Scientist: A loop tryptophan marks this site on a bacterial MbtH-like domain-containing protein.

The target is: MASEDLQQDEVLFQVVVNHEEQYSIWPQHKLVPHGWSGVGTSGDKATCLEWIRKVWVDMRPLSVR

The starting antibody Fv is: VH: QVQLVQSGAEVKKPGSSVKVSCKASGGIFSDLTISWVRQAPGQGLEWMGWIIIVLEKLNYAQKFQGRVIITADESSNTAYMELNSLKSEDTAVYYCAKVVPRDNGGIVIFVPAYFDIWGQGTMVTVSS VL: DIVLTQTPLSLPVSLGDQASISCRSSQSLLHSDGNTYLHWYLQKPGQSPKLLIYKVSNRASGVPDRFSGSGSGTDFTLKISRVEAEDLGVYFCSQFSKSLTGTFGAGTKLELK

This is the structural model for those sequences.
């Protein structure tokens, strides 16, 4: 039986970043879409959003800086 | 399902400040991004700034930088826009609007795309 | 800031006419994700603006199919195939580009002749 079927009711996420240094969250175990990479941080939604809140200080795309 | 209800009309003197409220219902407030847009009588729409509530992130239009303060109070599900040092040219209807963020391959990018729900507007009149 | 230039500023029509409104951007609105973030709003007299078209050509919920949007890069068009009385008002194009700042066109007033 696949372990996903036994998961609790909380979905785990990872923090991802694109080439413009913009951040988002993504389900931890799904393939990260083209153009995005994990930053090495994972956890519940709140944990990932708190990381983004602290780290993403300049929200302008890299190409405009 | 989200609804935005704004505070009532205000009459202000030049040099004073105004704080307009925007109460949200019908959704999760912290998930919202709220933008503020104004419209002088007979004129077009002018974007003022936005707040991504859960991230506590703000961006202001350069024209209003230093005069506008956008905040959110999660305990009351209310966003606020404060405009300081009022001038007669600040006479306008002030709108709050719900921002739809960008989506890229199923990833929600926490940056604005467009506005799907608007408040009813708040007339602010600045006259001596 | 990206400037959006709408033409015409006033468009007198008779009911049943076709109407065409242009929006030109000072720089390309094509994003690296392949989307173009150009949108249209309608403000009827005495009302708040309402979303009409998003991402160039997608009609918002409840918008009749007589409205269509098109364009790419810097040049965009909103068309109304048969103008009805409920279509009268001011049309605004809008963008939020990669600079995280939003701008609107000056508006096009669709009004009866």
């Amino acid at each position: 039986m696949a372990s996903e079927d036994l998961q609790q009711d909380e979905v785990l996420f990872q923090v991802v970043v694109n080439h413009e240094e913009q951040y988002s969250i993504w389900p931890q175990h799904k393939l990260v879409p083209h153009g995005w990479s994990g930053v090495g941080t994972s956890g519940d939604k709140a944990t990932c959003l708190e990381w983004i809140r602290k780290v993403w200080v300049d929200m302008r795309p890299l190409s405009v800086r | 399902q989200v609804q935005l209800v704004q505070s009532g009309a205000e009459v202000k003197k030049p040099g004073s400040s105004v704080k307009v409220s925007c109460k949200a219902s019908g959704g999760i407030f912290s998930d919202l991004t709220i933008s503020w847009v104004r419209q002088a009588p007979g004129q077009g729409l002018e974007w003022m700034g936005w707040i991504i509530i859960v991230l506590e992130k703000l961006n202001y239009a350069q024209k209003f930088q230093g005069r506008v303060i956008i905040t959110a109070d999660e305990s009351s599900n209310t966003a606020y826009m404060e405009l300081n040092s009022l001038k007669s040219e600040d006479t306008a209807v002030y709108y709050c609007a719900k921002v739809v963020p960008r989506d890229n391959g199923g990833i929600v990018i926490f940056v604005p795309a467009y506005f799907d729900i608007w408040g009813q507007g708040t007339m602010v009149t600045v006259s001596s | 800031d990206i400037v959006l230039t709408q033409t015409p500023l006033s468009l007198p029509v008779s009911l049943g006419d076709q109407a065409s409104i242009s929006c030109r951007s000072s720089q390309s609105l094509l994003h690296s994700d392949g989307n173009t973030y150009l949108h249209w709003y309608l403000q009827k007299p005495g009302q708040s603006p309402k979303l009409l078209i998003y991402k160039v050509s997608n009609r918002a919920s409840g918008v009749p199919d007589r409205f269509s949007g098109s364009g790419s890069g810097t040049d965009f068009t909103l068309k109304i195939s048969r103008v009805e009385a409920e279509d009268l008002g001011v049309y605004f194009c809008s963008q939020f580009s990669k600079s995280l700042t939003g701008t609107f066109g000056a508006g096009t007033k669709l009004e009866l002749k």

Colleague: Every structure and outcome here is computed, so treat them as plausible estimates rather than measurements. Numbering is sequential along each chain. Antibody residues are marked VH or VL; the rest are the target's.

Scientist: The first step is VH G105S/V108F with VL L100R. What happens?

Colleague: In that order, the old residues graze Pro33, make a backbone hydrogen bond to Ser24, and rest against Met59 and Arg60. The predicted effect is negative, with no reliable pose to explain it. The start remains the incumbent.

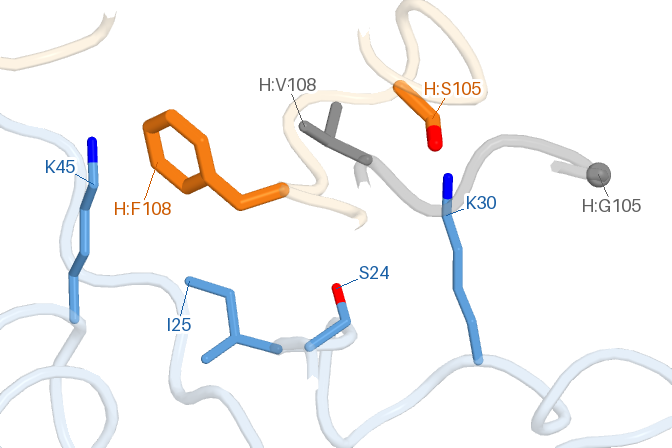
VH G105S/V108F near Ser24 and Ile25, with old side chains gray, new ones orange and target residues blue. In every panel, a dashed line is a polar contact in that particular model; the description keeps to bonds found in a majority of the models.

Scientist: And VH G106K/V111M with VL K98H?

Colleague: The glycine skims Trp26, the valine contacts Trp56, and the lysine meets Pro61 and Val64. This is predicted to be neutral and is not kept, with each new residue only brushing the target.

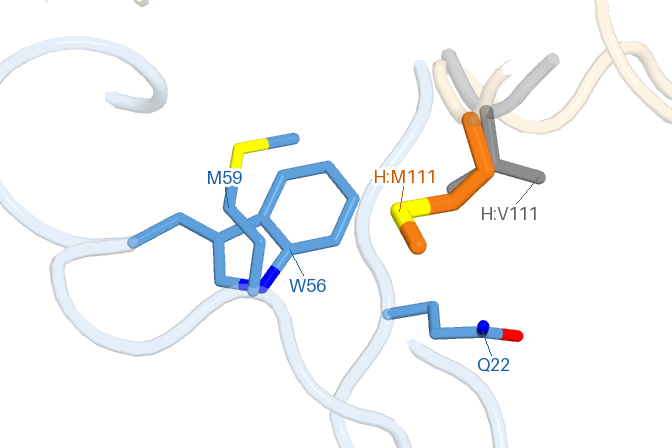
VH V111M beside Gln22, Trp56 and Met59.

Scientist: What about VH K57R/D103S/I107V?

Colleague: VH Lys57 in CDR-H2 hydrogen-bonds to the Arg53 and Trp56 backbone. In CDR-H3, the aspartate lacks steady contacts, while the isoleucine touches Trp26, Pro33 and Trp36. The variant is predicted to bind more tightly and becomes the incumbent. Arginine keeps those bonds and reaches Val57, valine keeps the hydrophobic contacts, and VH Asp31 gains a salt bridge to Lys45. Arginine's several donors may suit backbone carbonyls, but no replacement is isolated.

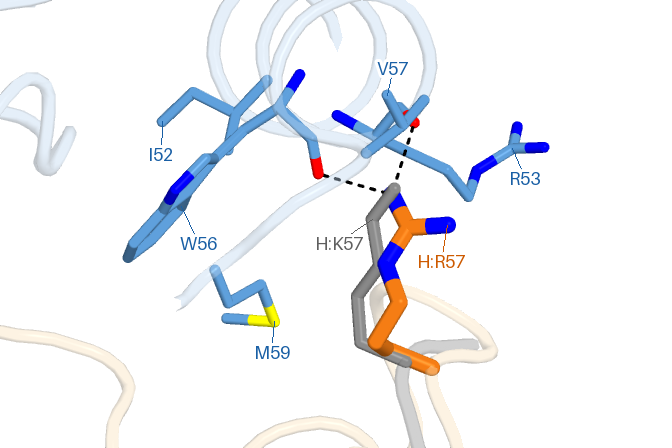
VH K57R beside Arg53, Trp56, Val57 and Met59.

Scientist: Next, VH R57N/R102D/F110M/V111T?

Colleague: VH Arg57 holds the target backbone; the others touch Gln22 (faintly), Leu49 and Trp56, respectively. The step is predicted to be strongly deleterious, leaving no dependable pose. Asparagine may be too short to take over from arginine.

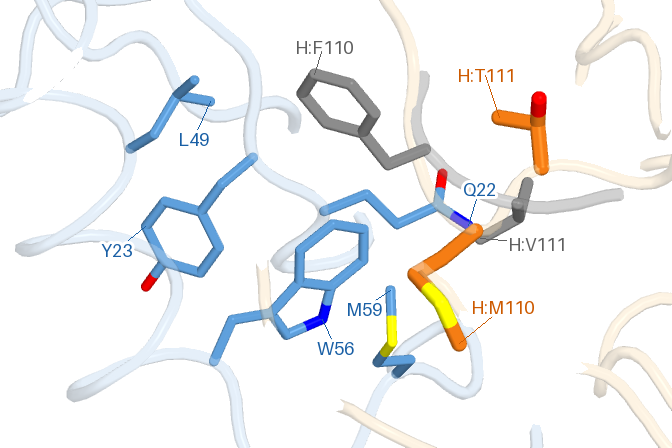
VH F110M/V111T overlaid on the incumbent's pose, near Leu49 and Trp56.

Scientist: How does VH I28T/V99I/G105L fare?

Colleague: Only the glycine touches the target, lightly, at Pro33. Predicted binding is about unchanged, so the incumbent stays. Leucine settles against Pro33, apparently adding little.

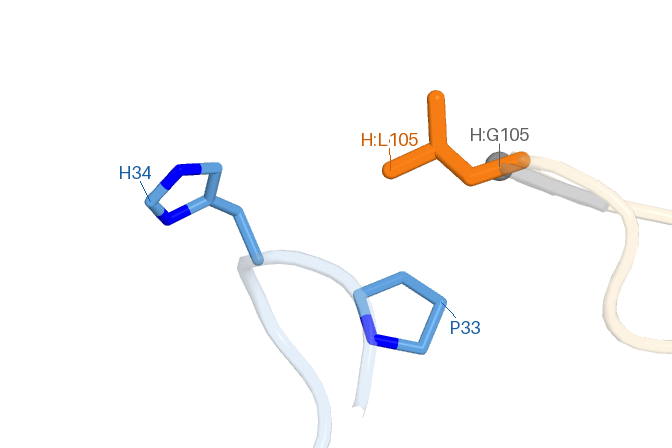
VH G105L beside Pro33 and His34.

Scientist: And VH D31A/R57E/F110P?

Colleague: These positions supply the Lys45 salt bridge, the backbone bonds and Leu49 packing. The predicted effect is strongly negative, and the pose is uncertain. Glutamate cannot donate those bonds, and proline may distort CDR-H3.

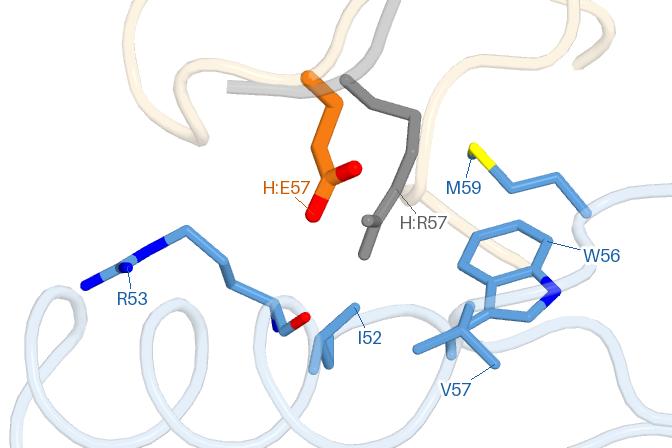
VH R57E overlaid on the incumbent's pose, near Arg53 and Trp56.

Scientist: What of VH F110Y/V111T/A113S with VL S99G?

Colleague: Phenylalanine contacts Leu49, valine contacts Trp56, alanine has no steady partner, and serine grazes Arg60. The step is predicted to be neutral and is set aside. Tyrosine shifts to Ser24 and threonine to Met59, perhaps an even trade.

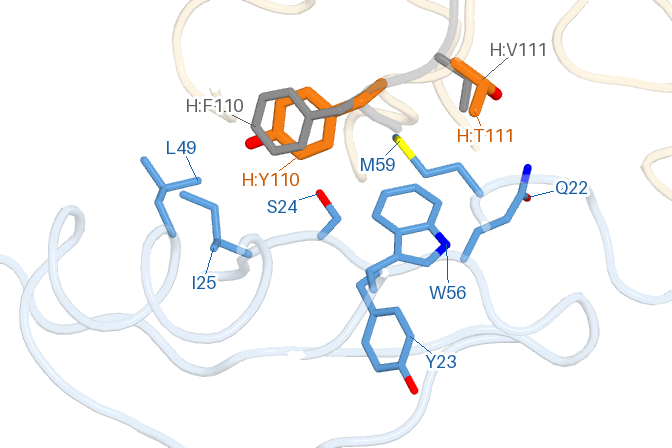
VH F110Y/V111T among Ser24, Leu49, Trp56 and Met59.

Scientist: Then VH R57M/G106K/I109L?

Colleague: Arginine bonds to the backbone, glycine skims Trp26, and isoleucine lies against Gln22 and Trp36. This variant is predicted to bind far more weakly. No clear pose emerges, possibly because methionine lacks arginine's donors.

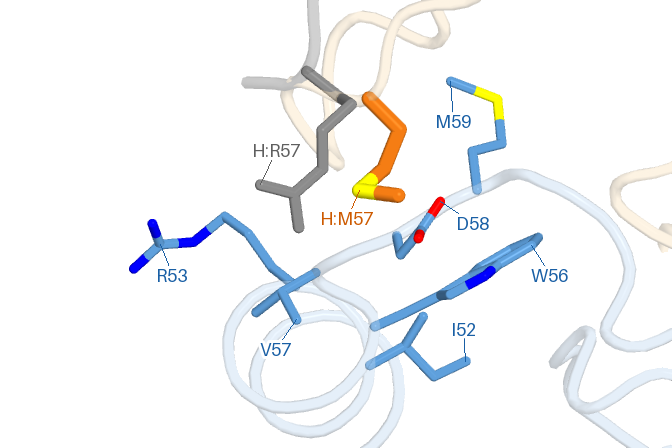
VH R57M near Arg53, Trp56 and Met59.

Scientist: How about VH L55D/R57Y/V107F?

Colleague: Near the backbone-binding arginine, leucine covers the helix at Ile52 and Arg53; valine sits among Trp26, Pro33 and Trp36. The combination is predicted to be highly deleterious, with no settled pose. A charge against Ile52, lost hydrogen bonds or crowding could each contribute.

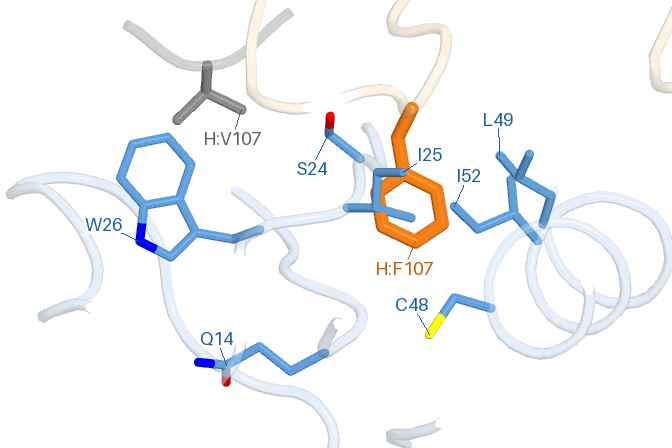
VH V107F overlaid on the incumbent's pose, near Ser24 and Trp26.

Scientist: And VH V54G/L55R/F110L?

Colleague: All three meet the helix: valine and phenylalanine at Leu49, leucine at Ile52 and Arg53. Much weaker binding is predicted, without a trustworthy pose. The step probably thins hydrophobic cover while placing positive charge beside Arg53.

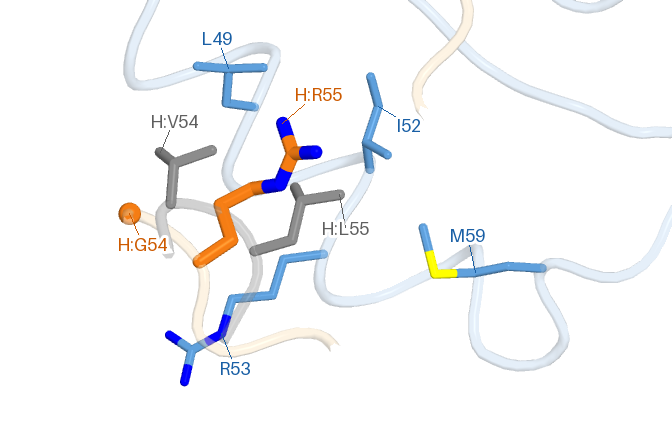
VH V54G/L55R near Leu49, Ile52 and Arg53.

Scientist: What follows from VH V54A/N104Y with VL K98H?

Colleague: Valine contacts Leu49, asparagine now only brushes Trp36, and lysine meets Val64. The predicted effect is positive, and all three are carried forward. Tyrosine lies against Asn18 and Trp36, with a backbone hydrogen bond to the latter. Alanine keeps Leu49 and adds a backbone bond to Arg53, while histidine keeps Val64. These gains may outweigh the lost salt bridge from VH Glu56 to Arg53.

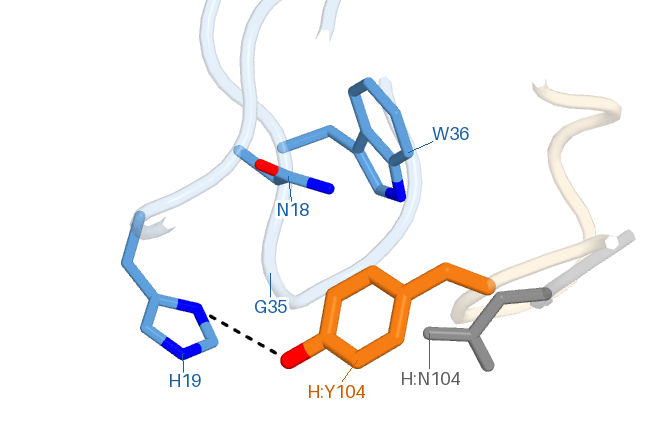
VH N104Y beside Asn18, His19 and Trp36.

Scientist: Next, VH I28F/V107Y with VL S99H?

Colleague: Isoleucine has no steady contact, valine nestles against Trp26, Pro33 and Trp36, and serine grazes Arg60. This is predicted to be severely deleterious, and the pose is unresolved. Tyrosine may be too bulky for valine's place.

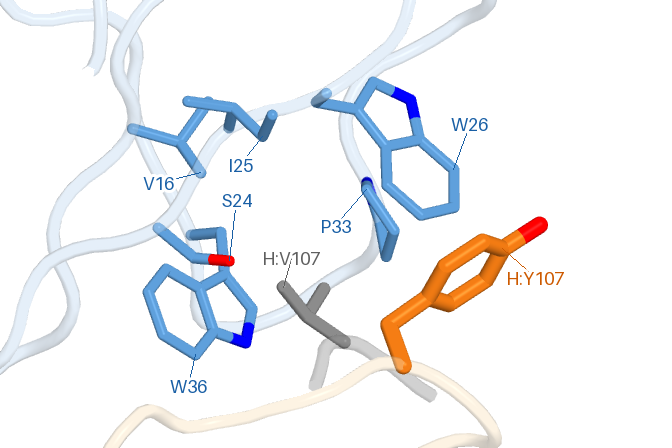
VH V107Y overlaid on the incumbent's pose, near Trp26, Pro33 and Trp36.

Scientist: And VH V99I/Y104E/A113S with VL H98K?

Colleague: Tyrosine engages Asn18 and Trp36, histidine touches Val64, and the others lack steady partners. The predicted effect is neutral, leaving the incumbent in place. Glutamate preserves the Trp36 interactions and hydrogen-bonds to Asn18, suggesting a ring is dispensable here. Lysine contacts Pro61 and Val64.

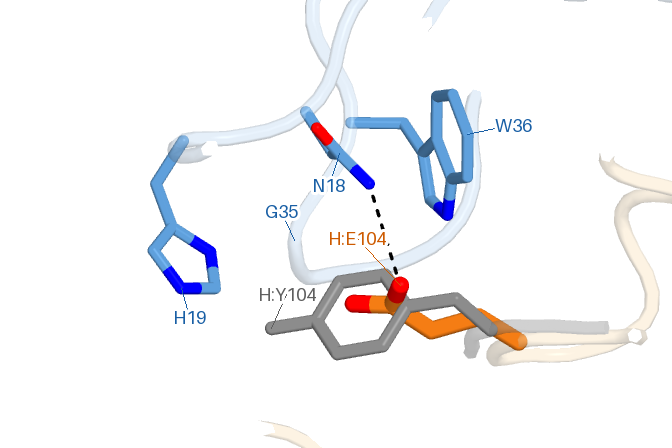
VH Y104E beside Asn18 and Trp36.

Scientist: What about VH D31L/V108I with VL L100W?

Colleague: Aspartate pairs with Lys45, valine makes the Ser24 backbone bond, and leucine rests on Met59. The variant is predicted to bind much more weakly. Both new VH residues contact the target's N-terminal stretch, and the Ser24 bond survives, but tryptophan merely skims Arg60. Losing the salt bridge may matter more than those additions.

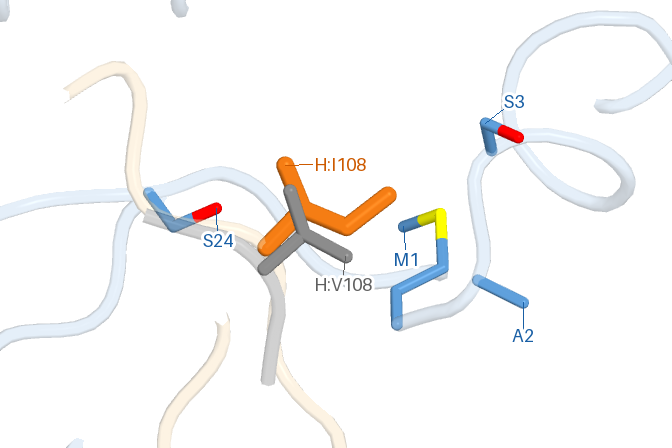
VH V108I with Met1, Ala2, Ser3 and Ser24.

Scientist: Then VH L55F/Y104S/G105L/I109L?

Colleague: Leucine covers Ile52, Arg53 and Trp56; the other three gather around Trp36, glycine only loosely. The predicted effect is sharply negative. Phenylalanine still meets the helix and VH Leu105 reaches His34, but serine scarcely touches Trp36 and VH Leu109 loses Gln22. A looser hold around Trp36 is one plausible cause.

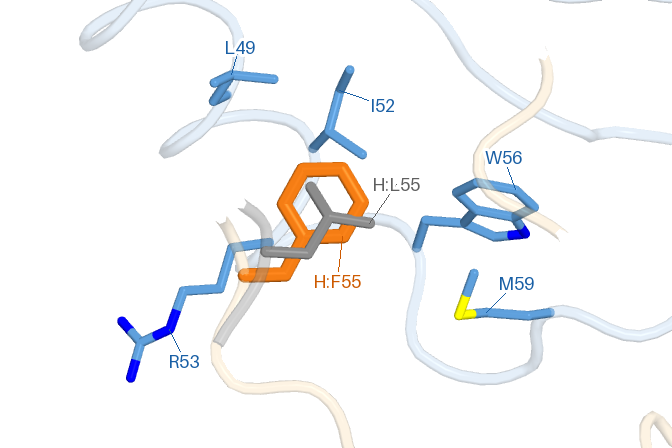
VH L55F near Leu49, Ile52, Arg53 and Trp56.

Scientist: How does VH V99I/G105L with VL S32T/L100G fare?

Colleague: Valine lacks steady contacts, glycine brushes the Trp36 loop, serine hydrogen-bonds to Glu20, and leucine touches Met59. The step is predicted to be beneficial and gives a new incumbent. VH Leu105 rests on Gly35. VL Gly100 loses contact, while VL Thr32 and VL His98 meet Pro61 and VL Ser99 meets Arg60. Both VH replacements appeared in a neutral step, so the VL pair may be responsible, though the background differs.

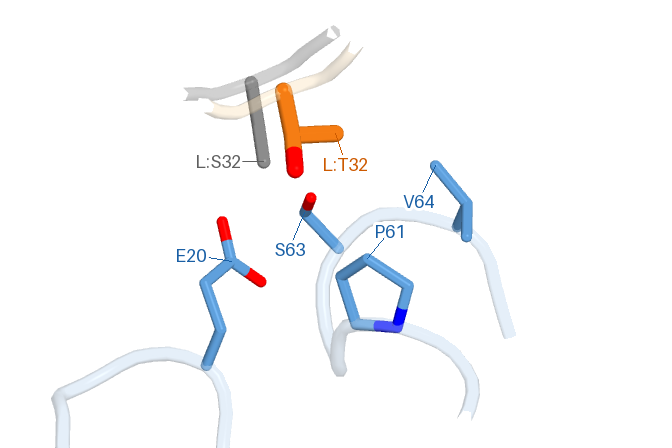
VL S32T near Glu20, Pro61 and Val64.

Scientist: And VH R57K/Y104T with VL G102Y?

Colleague: Arginine holds the backbone, tyrosine contacts Asn18, His19 and Trp36, and glycine has no steady partner. Far weaker binding is predicted. Lysine retains the backbone bonds and VL Tyr102 finds no lasting contact, but threonine only grazes Trp36. That loss, alongside lost packing at Gly35, Trp56 and Pro61, may explain the decline.

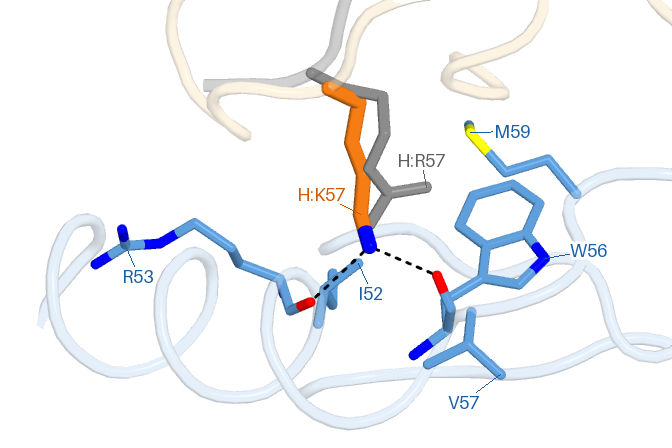
VH R57K beside Arg53, Trp56 and Met59.

Scientist: Which design is best overall?

Colleague: It carries VH V54A/K57R/V99I/D103S/N104Y/G105L/I107V and VL S32T/K98H/L100G. It is predicted to bind far more tightly than the start, with moderate confidence in its interface.

Its sequence is: VH: QVQLVQSGAEVKKPGSSVKVSCKASGGIFSDLTISWVRQAPGQGLEWMGWIIIALERLNYAQKFQGRVIITADESSNTAYMELNSLKSEDTAVYYCAKIVPRSYLGVVIFVPAYFDIWGQGTMVTVSS VL: DIVLTQTPLSLPVSLGDQASISCRSSQSLLHTDGNTYLHWYLQKPGQSPKLLIYKVSNRASGVPDRFSGSGSGTDFTLKISRVEAEDLGVYFCSQFSHSGTGTFGAGTKLELK

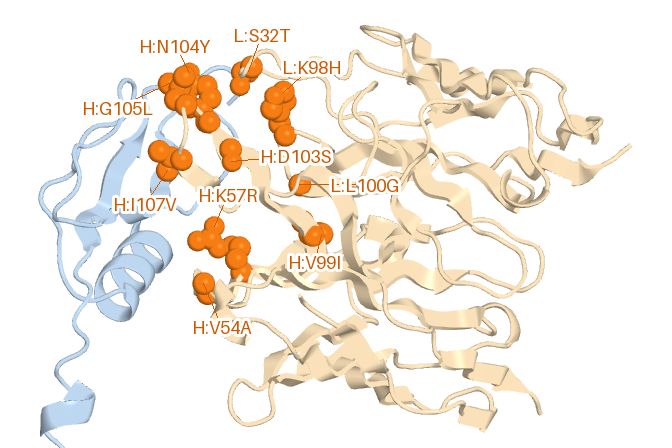
The final complex, with the target pale blue, the antibody pale orange and replaced side chains as orange spheres.

Scientist: What does this target want from a binder?

Colleague: Replacements come in groups, so individual preferences are inferences. The predictions favor a long, positively charged donor at VH 57, arginine in the best design, for the Arg53 and Trp56 backbone. Along the helix, they favor hydrophobic cover from VH Ala54, VH Leu55 and an aromatic VH 110, with VH Asp31 opposite Lys45.

Around Trp36, they favor compact aliphatic VH Val107, VH Ile109, and tyrosine or glutamate at VH 104, while VH Val108 keeps its backbone bond to Ser24. VL Thr32 and VL His98 add packing around Pro61 and Val64.

They disfavor combinations with uncharged or acidic residues at VH 57, charge at VH 55, aromatics at VH 107, nonaromatics at VH 110, or serine or threonine at VH 104.